# Side-chain swaps in a minibinder against a Balneolaceae fasciclin domain-containing protein

The surface this binder covers on the fasciclin domain-containing protein from Balneolaceae has several parts: a leucine-rich helix near the N-terminus, a helical patch mixing charged and hydrophobic side chains, nearby strands and loops, and the C-terminal tail. The binder is a three-helix design of 69 residues. All structures here are computed, not measured, and each change in binding reflects how a structure predictor scores that variant's interface.

Target sequence: MRPLLLTLFLSLLLNSCMQDKKPVPQQNPEVPNNIMSEEMTILDFISEKEDFSNFLHLIKHVNLDDTLDQEGSFTLLIPSNKAMDKISPEKIEYLLKKENKGLLTEIIELHFVREKYRLNELTNKQELNTFRPTSNIHVRIKENSLTLSQGIPVNSFVGFSNGNIIVVDRILVHLTI

Starting binder: MSEREEIKERIKKIVKAIIKLENGDFESEEERKDLIHKVEIHQDFFLFQLNDYGDEDLRQELIEYIEEQ

Predicted structure:
Amino acid sequence: MRPLLLTLFLSLLLNSCMQDKKPVPQQNPEVPNNIMSEEMTILDFISEKEDFSNFLHLIKHVNLDDTLDQEGSFTLLIPSNKAMDKISPEKIEYLLKKENKGLLTEIIELHFVREKYRLNELTNKQELNTFRPTSNIHVRIKENSLTLSQGIPVNSFVGFSNGNIIVVDRILVHLTI
Amino acid sequence: MSEREEIKERIKKIVKAIIKLENGDFESEEERKDLIHKVEIHQDFFLFQLNDYGDEDLRQELIEYIEEQ
């Protein structure tokens, strides 16, 4: 007789089949687009903003903060502290354990897109290359919504010396309540 | 290792943790909570990765793997 938890896992796998997300006439919701100074790096900006402190802490934990201060052209997909509040403190504590640094690194790398993008440059079904070599961010545009894999953009900051920021409403994996 | 192999290794970690939970193979409530978080987080990342990878033959292979456990 199959254990209950394995049966529940099997049902998750069976129910995670691809859902058809048909394109609709493109009408992007209004997402703020803030113009920044080319004298400022992405690291300068998010270090000054309390609202990004929780995700910045994770970035520093996996030693990716130096990338945010270096020359280049990339896009940071960053959840605000409000978005990070959707994750239980126990899950965050688990990810911060030394043995889980590899898993956390994989999650954080999904948020570093290798090219500089603005929201109005994105097209339906576009794939954005990330710092995680085997994974891309998938752009979906449906009805009045745009998603970056599973995140919904809620703000953007463009024109840093080393790239752009898109603020998303969640961390970009299924880390939900 | 390839992404296909990563997905296969990840499901093995999930199944191991689930079996420990089902068997009560832990000595404290702290250990039990750790196993629960391990299952939840690895399931979340596994489903993200599997759906993004989009290989239906692999999905069927993994369904059969779970059914054999």
């Amino acid at each position: 007789m199959r254990p209950l938890l394995l049966t529940l896992f099997l049902s998750l796998l069976l129910n995670s089949c691809m859902q058809d997300k048909k394109p609709v006439p493109q009408q992007n919701p209004e997402v703020p687009n803030n113009i920044m100074s080319e004298e400022m790096t992405i690291l300068d900006f998010i270090s000054e903003k309390e609202d990004f402190s929780n995700f910045l802490h994770l970035i520093k934990h996996v030693n990716l903060d130096d990338t945010l201060d270096q020359e280049g052209s990339f896009t940071l997909l960053i959840p605000s502290n409000k978005a990070m509040d959707k994750i239980s403190p126990e899950k965050i504590e688990y990810l911060l354990k030394k043995e889980n640094k590899g898993l956390l690194t994989e999650i954080i790398e999904l948020h570093f897109v290798r090219e500089k993008y603005r929201l109005n440059e994105l097209t339906n079904k576009q794939e954005l290359n990330t710092f995680r070599p085997t994974s891309n961010i998938h752009v979906r545009i449906k009805e009045n919504s745009l998603t970056l894999s599973q995140g919904i953009p809620v703000n953007s900051f463009v024109g840093f010396s080393n790239g752009n920021i898109i603020v998303v409403d969640r961390i970009l994996v299924h880390l939900t309540i | 290792m390839s992404e296909r192999e990563e997905i296969k290794e990840r499901i093995k970690k999930i199944v191991k943790a689930i079996i420990k939970l089902e068997n009560g193979d832990f000595e404290s409530e702290e250990e039990r909570k750790d196993l629960i978080h391990k299952v939840e987080i690895h399931q979340d990342f596994f489903l993200f990765q599997l759906n993004d990878y989009g290989d239906e033959d692999l999905r069927q292979e993994l369904i059969e793997y779970i059914e054999e456990q």

Every swap is in the binder. Each variant is built on the running best and compared with it, beginning with the starting design.

## 1. I14Y + I63V

Binder I14, in helix 1, rests against target F9, and I63, in helix 3, meets target L13 and L14. With both swapped, computed binding goes down, and the starting design stays.

The variant cannot be placed reliably, so its contacts are unknown. Tyrosine may crowd the target's N-terminal helix, or the shorter valine may cover its leucines less well.

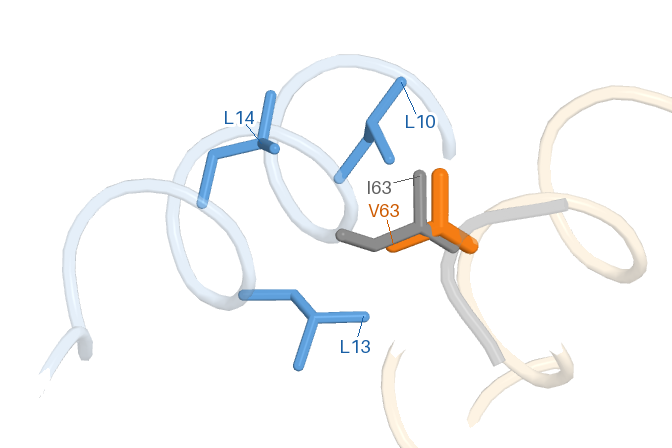
I63V laid onto the earlier pose near target L10, L13 and L14, with the old side chain gray, the new one orange and target residues blue. These views use one predicted model apiece and draw its polar contacts as dashes; the description keeps to bonds found in a majority of the models.

## 2. F48T + N51G

In binder helix 2, F48 lies against target L110 and V173, while N51 hydrogen-bonds to the backbone of target S16. The variant is inferior by the score and is dropped.

T48 keeps target V173 and bonds to the backbone of H174 but loses L110, and G51 only grazes target M18. New polar contacts, including a salt bridge from binder D44 to target K91, come with the loss of the bond from binder D52 to target H138. Reduced hydrophobic cover and glycine's tendency to loosen helices are both plausible causes.

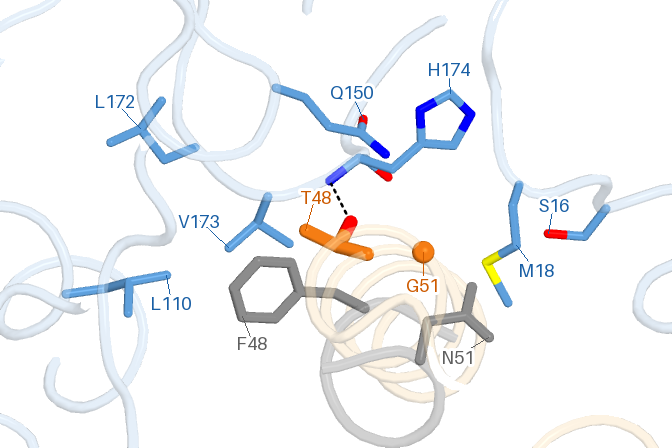
F48T + N51G with target S16, M18, L110, V173 and H174.

## 3. H42N + L62Y

Binder H42, in helix 2, contacts target L103, whereas L62, in helix 3, only brushes target L13. The pair is predicted to be damaging and is not kept.

No dependable pose emerges. Asparagine may be too small and polar for target L103, or tyrosine may fit poorly in the binder's helical bundle.

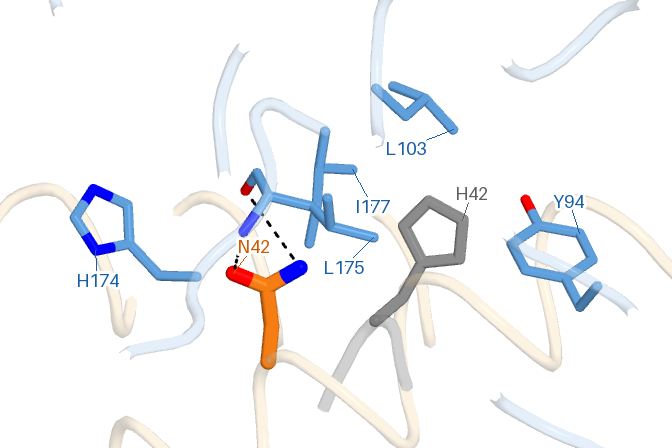
H42N with target Y94, L103 and L175.

## 4. E22M + F48M

Binder E22, in helix 1, touches target P3 and L5 and hydrogen-bonds to the backbone of L4 and L5. Binder F48 covers target L110 and V173. Computed binding falls, leaving the running best unchanged.

The modelled complex is too uncertain to read. Methionine offers neither glutamate's strong hydrogen bonding nor phenylalanine's flat ring, and either loss could matter.

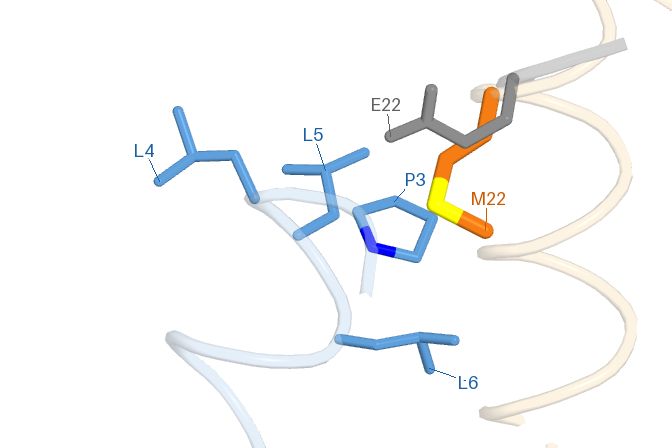
E22M with target P3, L4, L5 and L6.

## 5. R10E + L47Q

In helix 1, binder R10 forms a salt bridge with target E106 and sits near the like-charged target R132. In helix 2, L47 contacts target L12 and L13. This variant is far inferior by the score and is discarded.

It has no trustworthy pose. Glutamate might suit target R132 but would probably repel E106, while glutamine brings a polar amide to a pair of leucines.

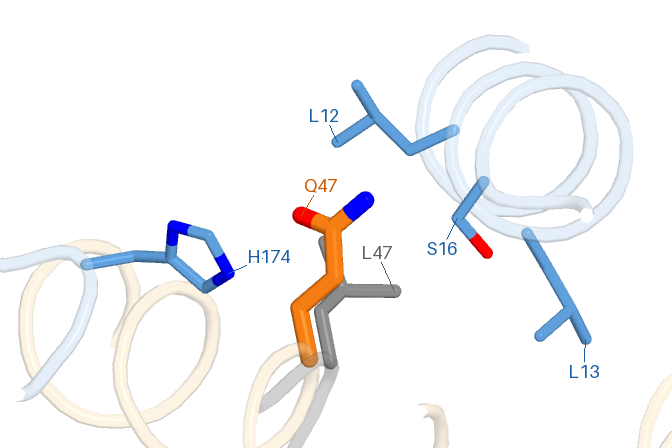
L47Q laid onto the earlier pose, with target L12, L13, S16 and H174.

## 6. E22K + F48H

Binder E22 starts against target P3 and L5, bonded to the nearby backbone, and F48 against target L110 and V173. The swaps are predicted to be damaging, so the starting design remains.

Placement is again uncertain. Lysine cannot accept hydrogen bonds as glutamate does, and histidine may be too polar for the patch that phenylalanine covers.

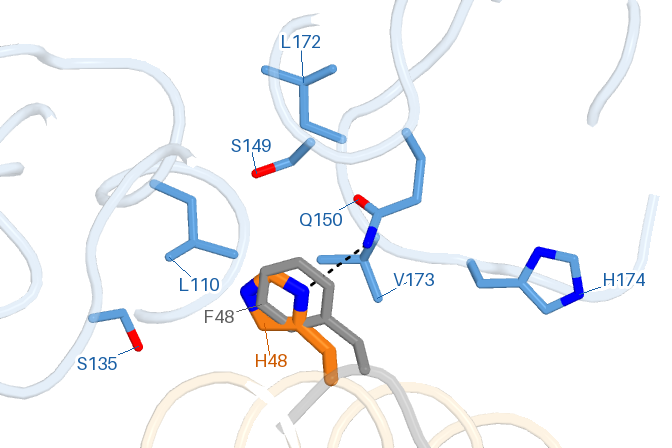
F48H with target L110, L172 and V173.

## 7. E22N + F46L

Binder E22 holds the backbone of target L4 and L5, and F46, in helix 2, presses against target F9 and L13. Computed binding goes up, and this variant becomes the running best.

N22 still touches target P3 and L5 without the backbone bonds, so those appear dispensable. L46 keeps both of the ring's partners. Binder I11 and I66 now reach target L13, although binder I63 loses it, and binder E6 gains a hydrogen bond to target T134. The smaller leucine may let the helices settle differently around the target, but neither swap is tested alone.

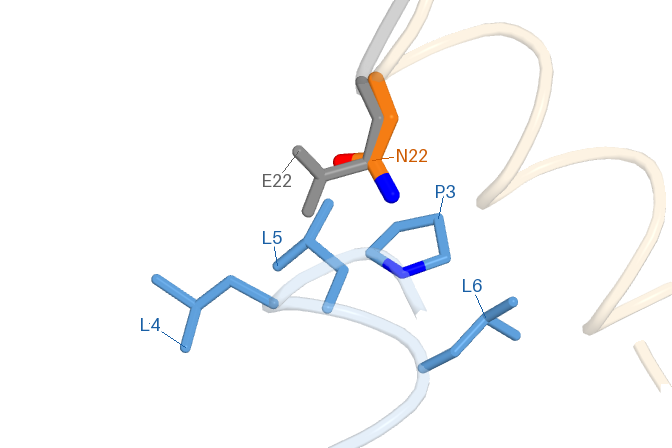
E22N with target P3, L4, L5 and L6.

## 8. L46E + Y53R

Binder L46 sits against target F9 and L13, while Y53, also in helix 2, has no consistent target contact. Computed binding drops sharply, and both swaps are rejected.

The prediction settles on no reliable arrangement. Burying a carboxylate against hydrophobic side chains is a likely cost, though Y53R could also disturb the binder itself.

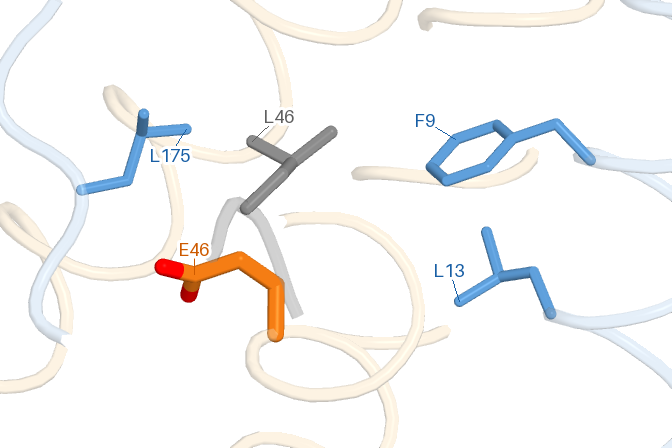
L46E with target F9, L13 and L175.

## 9. H37R + R59E

Binder H37, in helix 2, contacts target E90 and Y94. R59, in helix 3, now only skims target L13, S16 and C17. The pair is predicted to be strongly damaging and is set aside.

Without a credible pose, contacts do not explain a loss this large. One possibility is that arginine at binder position 37 is repelled by nearby target lysines.

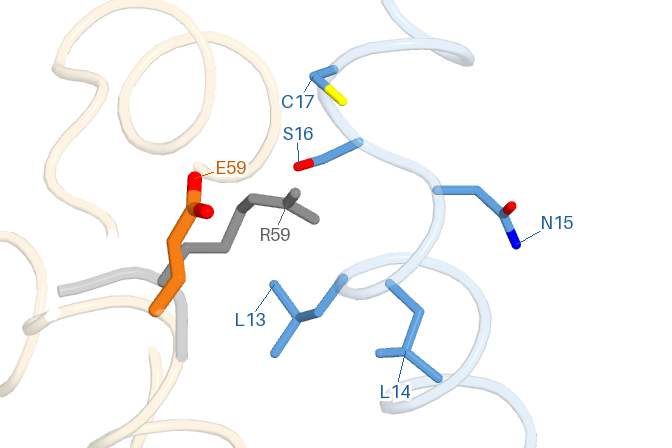
R59E laid onto the earlier pose, with target L13, S16 and C17.

## 10. I41Q + F48M

In helix 2, binder I41 is nested among target K91, Y94, L95, L103 and L175, and F48 touches target L110. By the score the variant is far inferior, so the running best holds.

Its contacts cannot be assigned with confidence. Glutamine would probably bury an unsatisfied amide in a largely hydrophobic pocket. F48M also appears in the milder loss of variant 4, which casts suspicion on I41Q without isolating it.

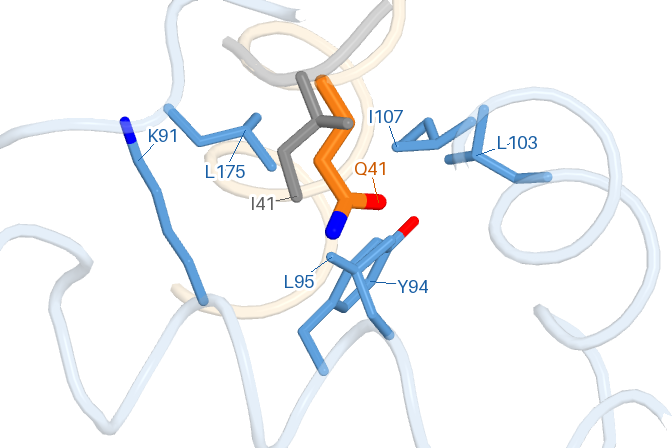
I41Q laid onto the earlier pose, with target K91, Y94, L95, L103 and L175.

## 11. I11A + F45L

Binder I11, in helix 1, meets target F9 and L13. F45, in helix 2, spans target E106, L110, R132 and V173. The variant is superior by the score, and both swaps are carried forward.

A11 hardly reaches target F9, and L45 retains only target E106. Binder D52 gains a hydrogen bond to the backbone of target N136, while binder N22 loses target L5. The thinner contacts do not explain the gain, although less bulk may let the rest of the binder seat more comfortably.

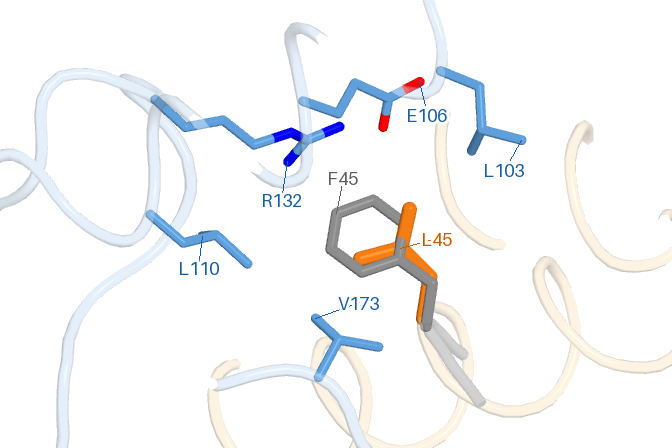
F45L with target E106, L110, R132 and V173.

## 12. A11L + Q43L

Binder A11 grazes target F9, and Q43, in helix 2, lies along target F9 and L12. Computed binding goes down, and neither swap is retained.

Neither leucine makes a lasting target contact. Binder V15 and I18 also lose target F9, and binder L21 loses target L5. The leucines seem to shift helix 1 away from the target's N-terminal helix, suggesting that hydrophobicity needs a matching shape.

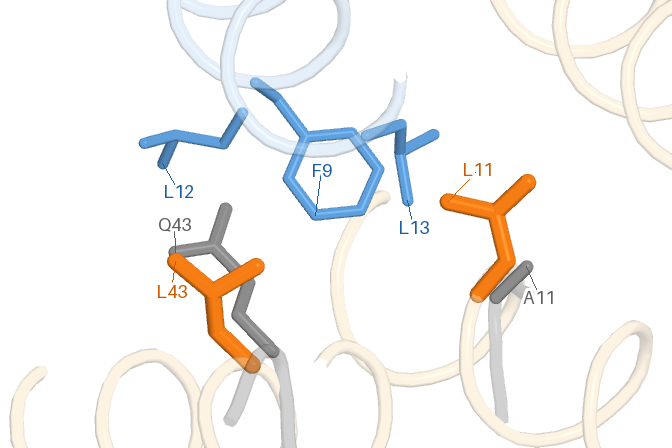
A11L + Q43L with target F9, L12 and L13.

## 13. V15M + Q43I

Binder V15, in helix 1, contacts target L6 and F9, and Q43 contacts target F9 and L12. The swaps are predicted to be advantageous, giving a new running best.

M15 keeps valine's partners, while I43 keeps target F9 and trades L12 for I177. Binder E40 also reaches target I177, and binder D44 bonds to the backbone of target L175 and T176, though some contacts elsewhere lapse. Isoleucine may help join the target's N-terminal helix and C-terminal tail into one binding surface. Leucine at this position makes no such link in variant 12, but its companion swap differs.

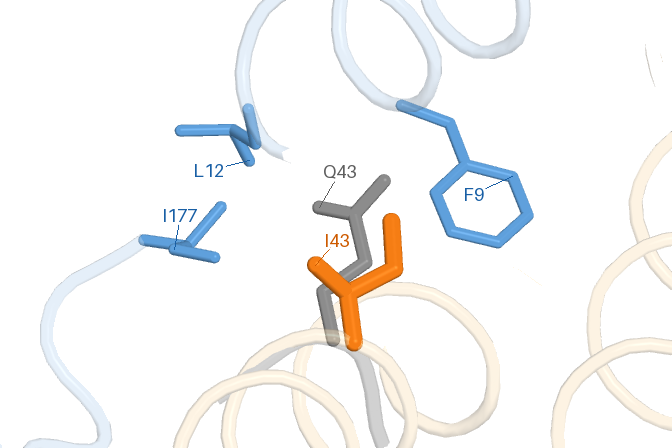
Q43I with target F9, L12 and I177.

## 14. E6M + D52Y

Binder E6, in helix 1, forms a salt bridge with target R132 and a hydrogen bond with T134. Binder D52, in helix 2, bonds to target H138 and the backbone of N136. The result is inferior by the score and is not adopted.

M6 merely leans on target T134. Y52 touches target H138 and bonds to S149, but aspartate's hydrogen bonds are gone, as is the bond from binder D44 to target T176. This polar edge seems better served by the carboxylates.

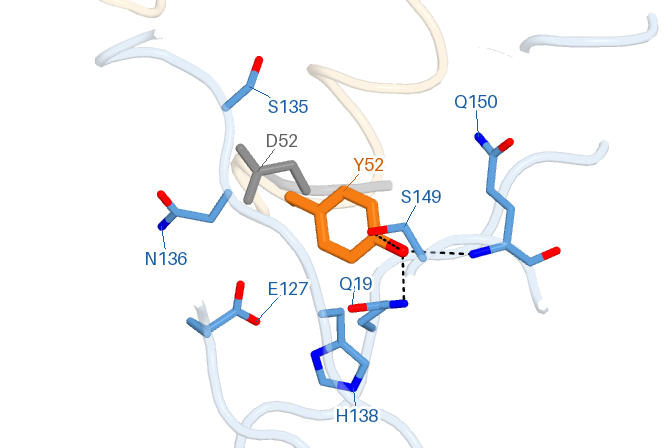
D52Y with target N136, H138 and S149.

## 15. E3G + L46E

Binder E3, early in helix 1, touches target T134, and L46 rests on target F9. Computed binding falls steeply, and the running best stands.

G3 scarcely reaches target T134, and E46 finds no stable partner. Binder E40 and I43 lose target I177, and binder D44 loses its bond to target L175. Both variants containing L46E suffer large predicted losses, which suggests that a negative charge is poorly suited here.

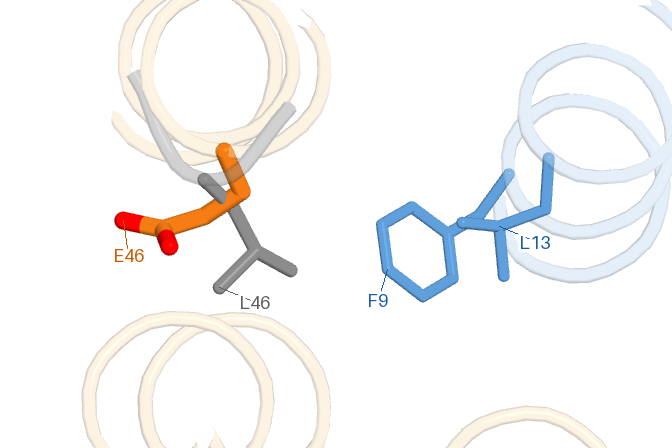
L46E with target F9 and L13.

## 16. A11Y + K38V

Binder A11 lightly touches target F9, and K38, in helix 2, is just within reach of target Y94. The combination is predicted to be severely damaging and is dropped.

Y11 reaches target L10 and L14, but binder N22, I43 and L47 lose target P3, I177 and L12, respectively. The ring may wedge the target's helix out of position, consistent with the loss accompanying A11L. Valine, a weak helix former, could add to the cost.

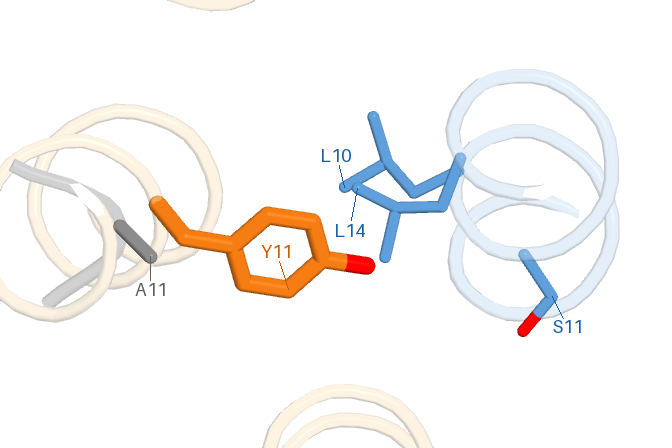
A11Y with target L10, S11 and L14.

## The final design and what the target favors

The overall best is variant 13, which carries I11A + V15M + E22N + Q43I + F45L + F46L. It is far superior to the starting design by the score, and its interface is predicted with confidence.

Final binder: MSEREEIKERAKKIMKAIIKLNNGDFESEEERKDLIHKVEIHIDLLLFQLNDYGDEDLRQELIEYIEEQ

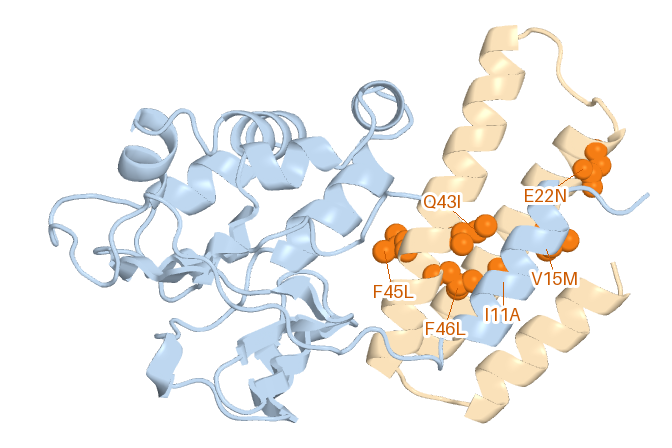
The whole final complex, with the target pale blue, the binder pale orange and side chains that differ from the start as orange spheres.

The predictions favor a hydrophobic center of moderate bulk. Binder I14, M15, I18, L46, L47, I63 and I66 cover the target's N-terminal helix. Binder I41 fills the pocket around target Y94, L95 and L103, binder I43 links target F9 to I177, and binder F48 covers target L110 and V173. Alanine at binder position 11 and leucines at 45 and 46 accompany computed gains, although every swap comes paired, so single-position preferences remain inferences.

Around that center, the predictions favor matched polar groups: binder E6 with target R132, binder R10 with target E106, binder E40 with target K91, and binder E30 and D34 with target K97. Binder D44 holds the backbone of the target's tail, and D52 bonds to target N136 and H138.

They disfavor bulky side chains at binder position 11, polar or charged ones at 41, 46 and 47, and replacing F48 with threonine, methionine or histidine. Charge reversals at 10 and 59, and removal of the carboxylates at 6 and 52, also accompany lower computed binding.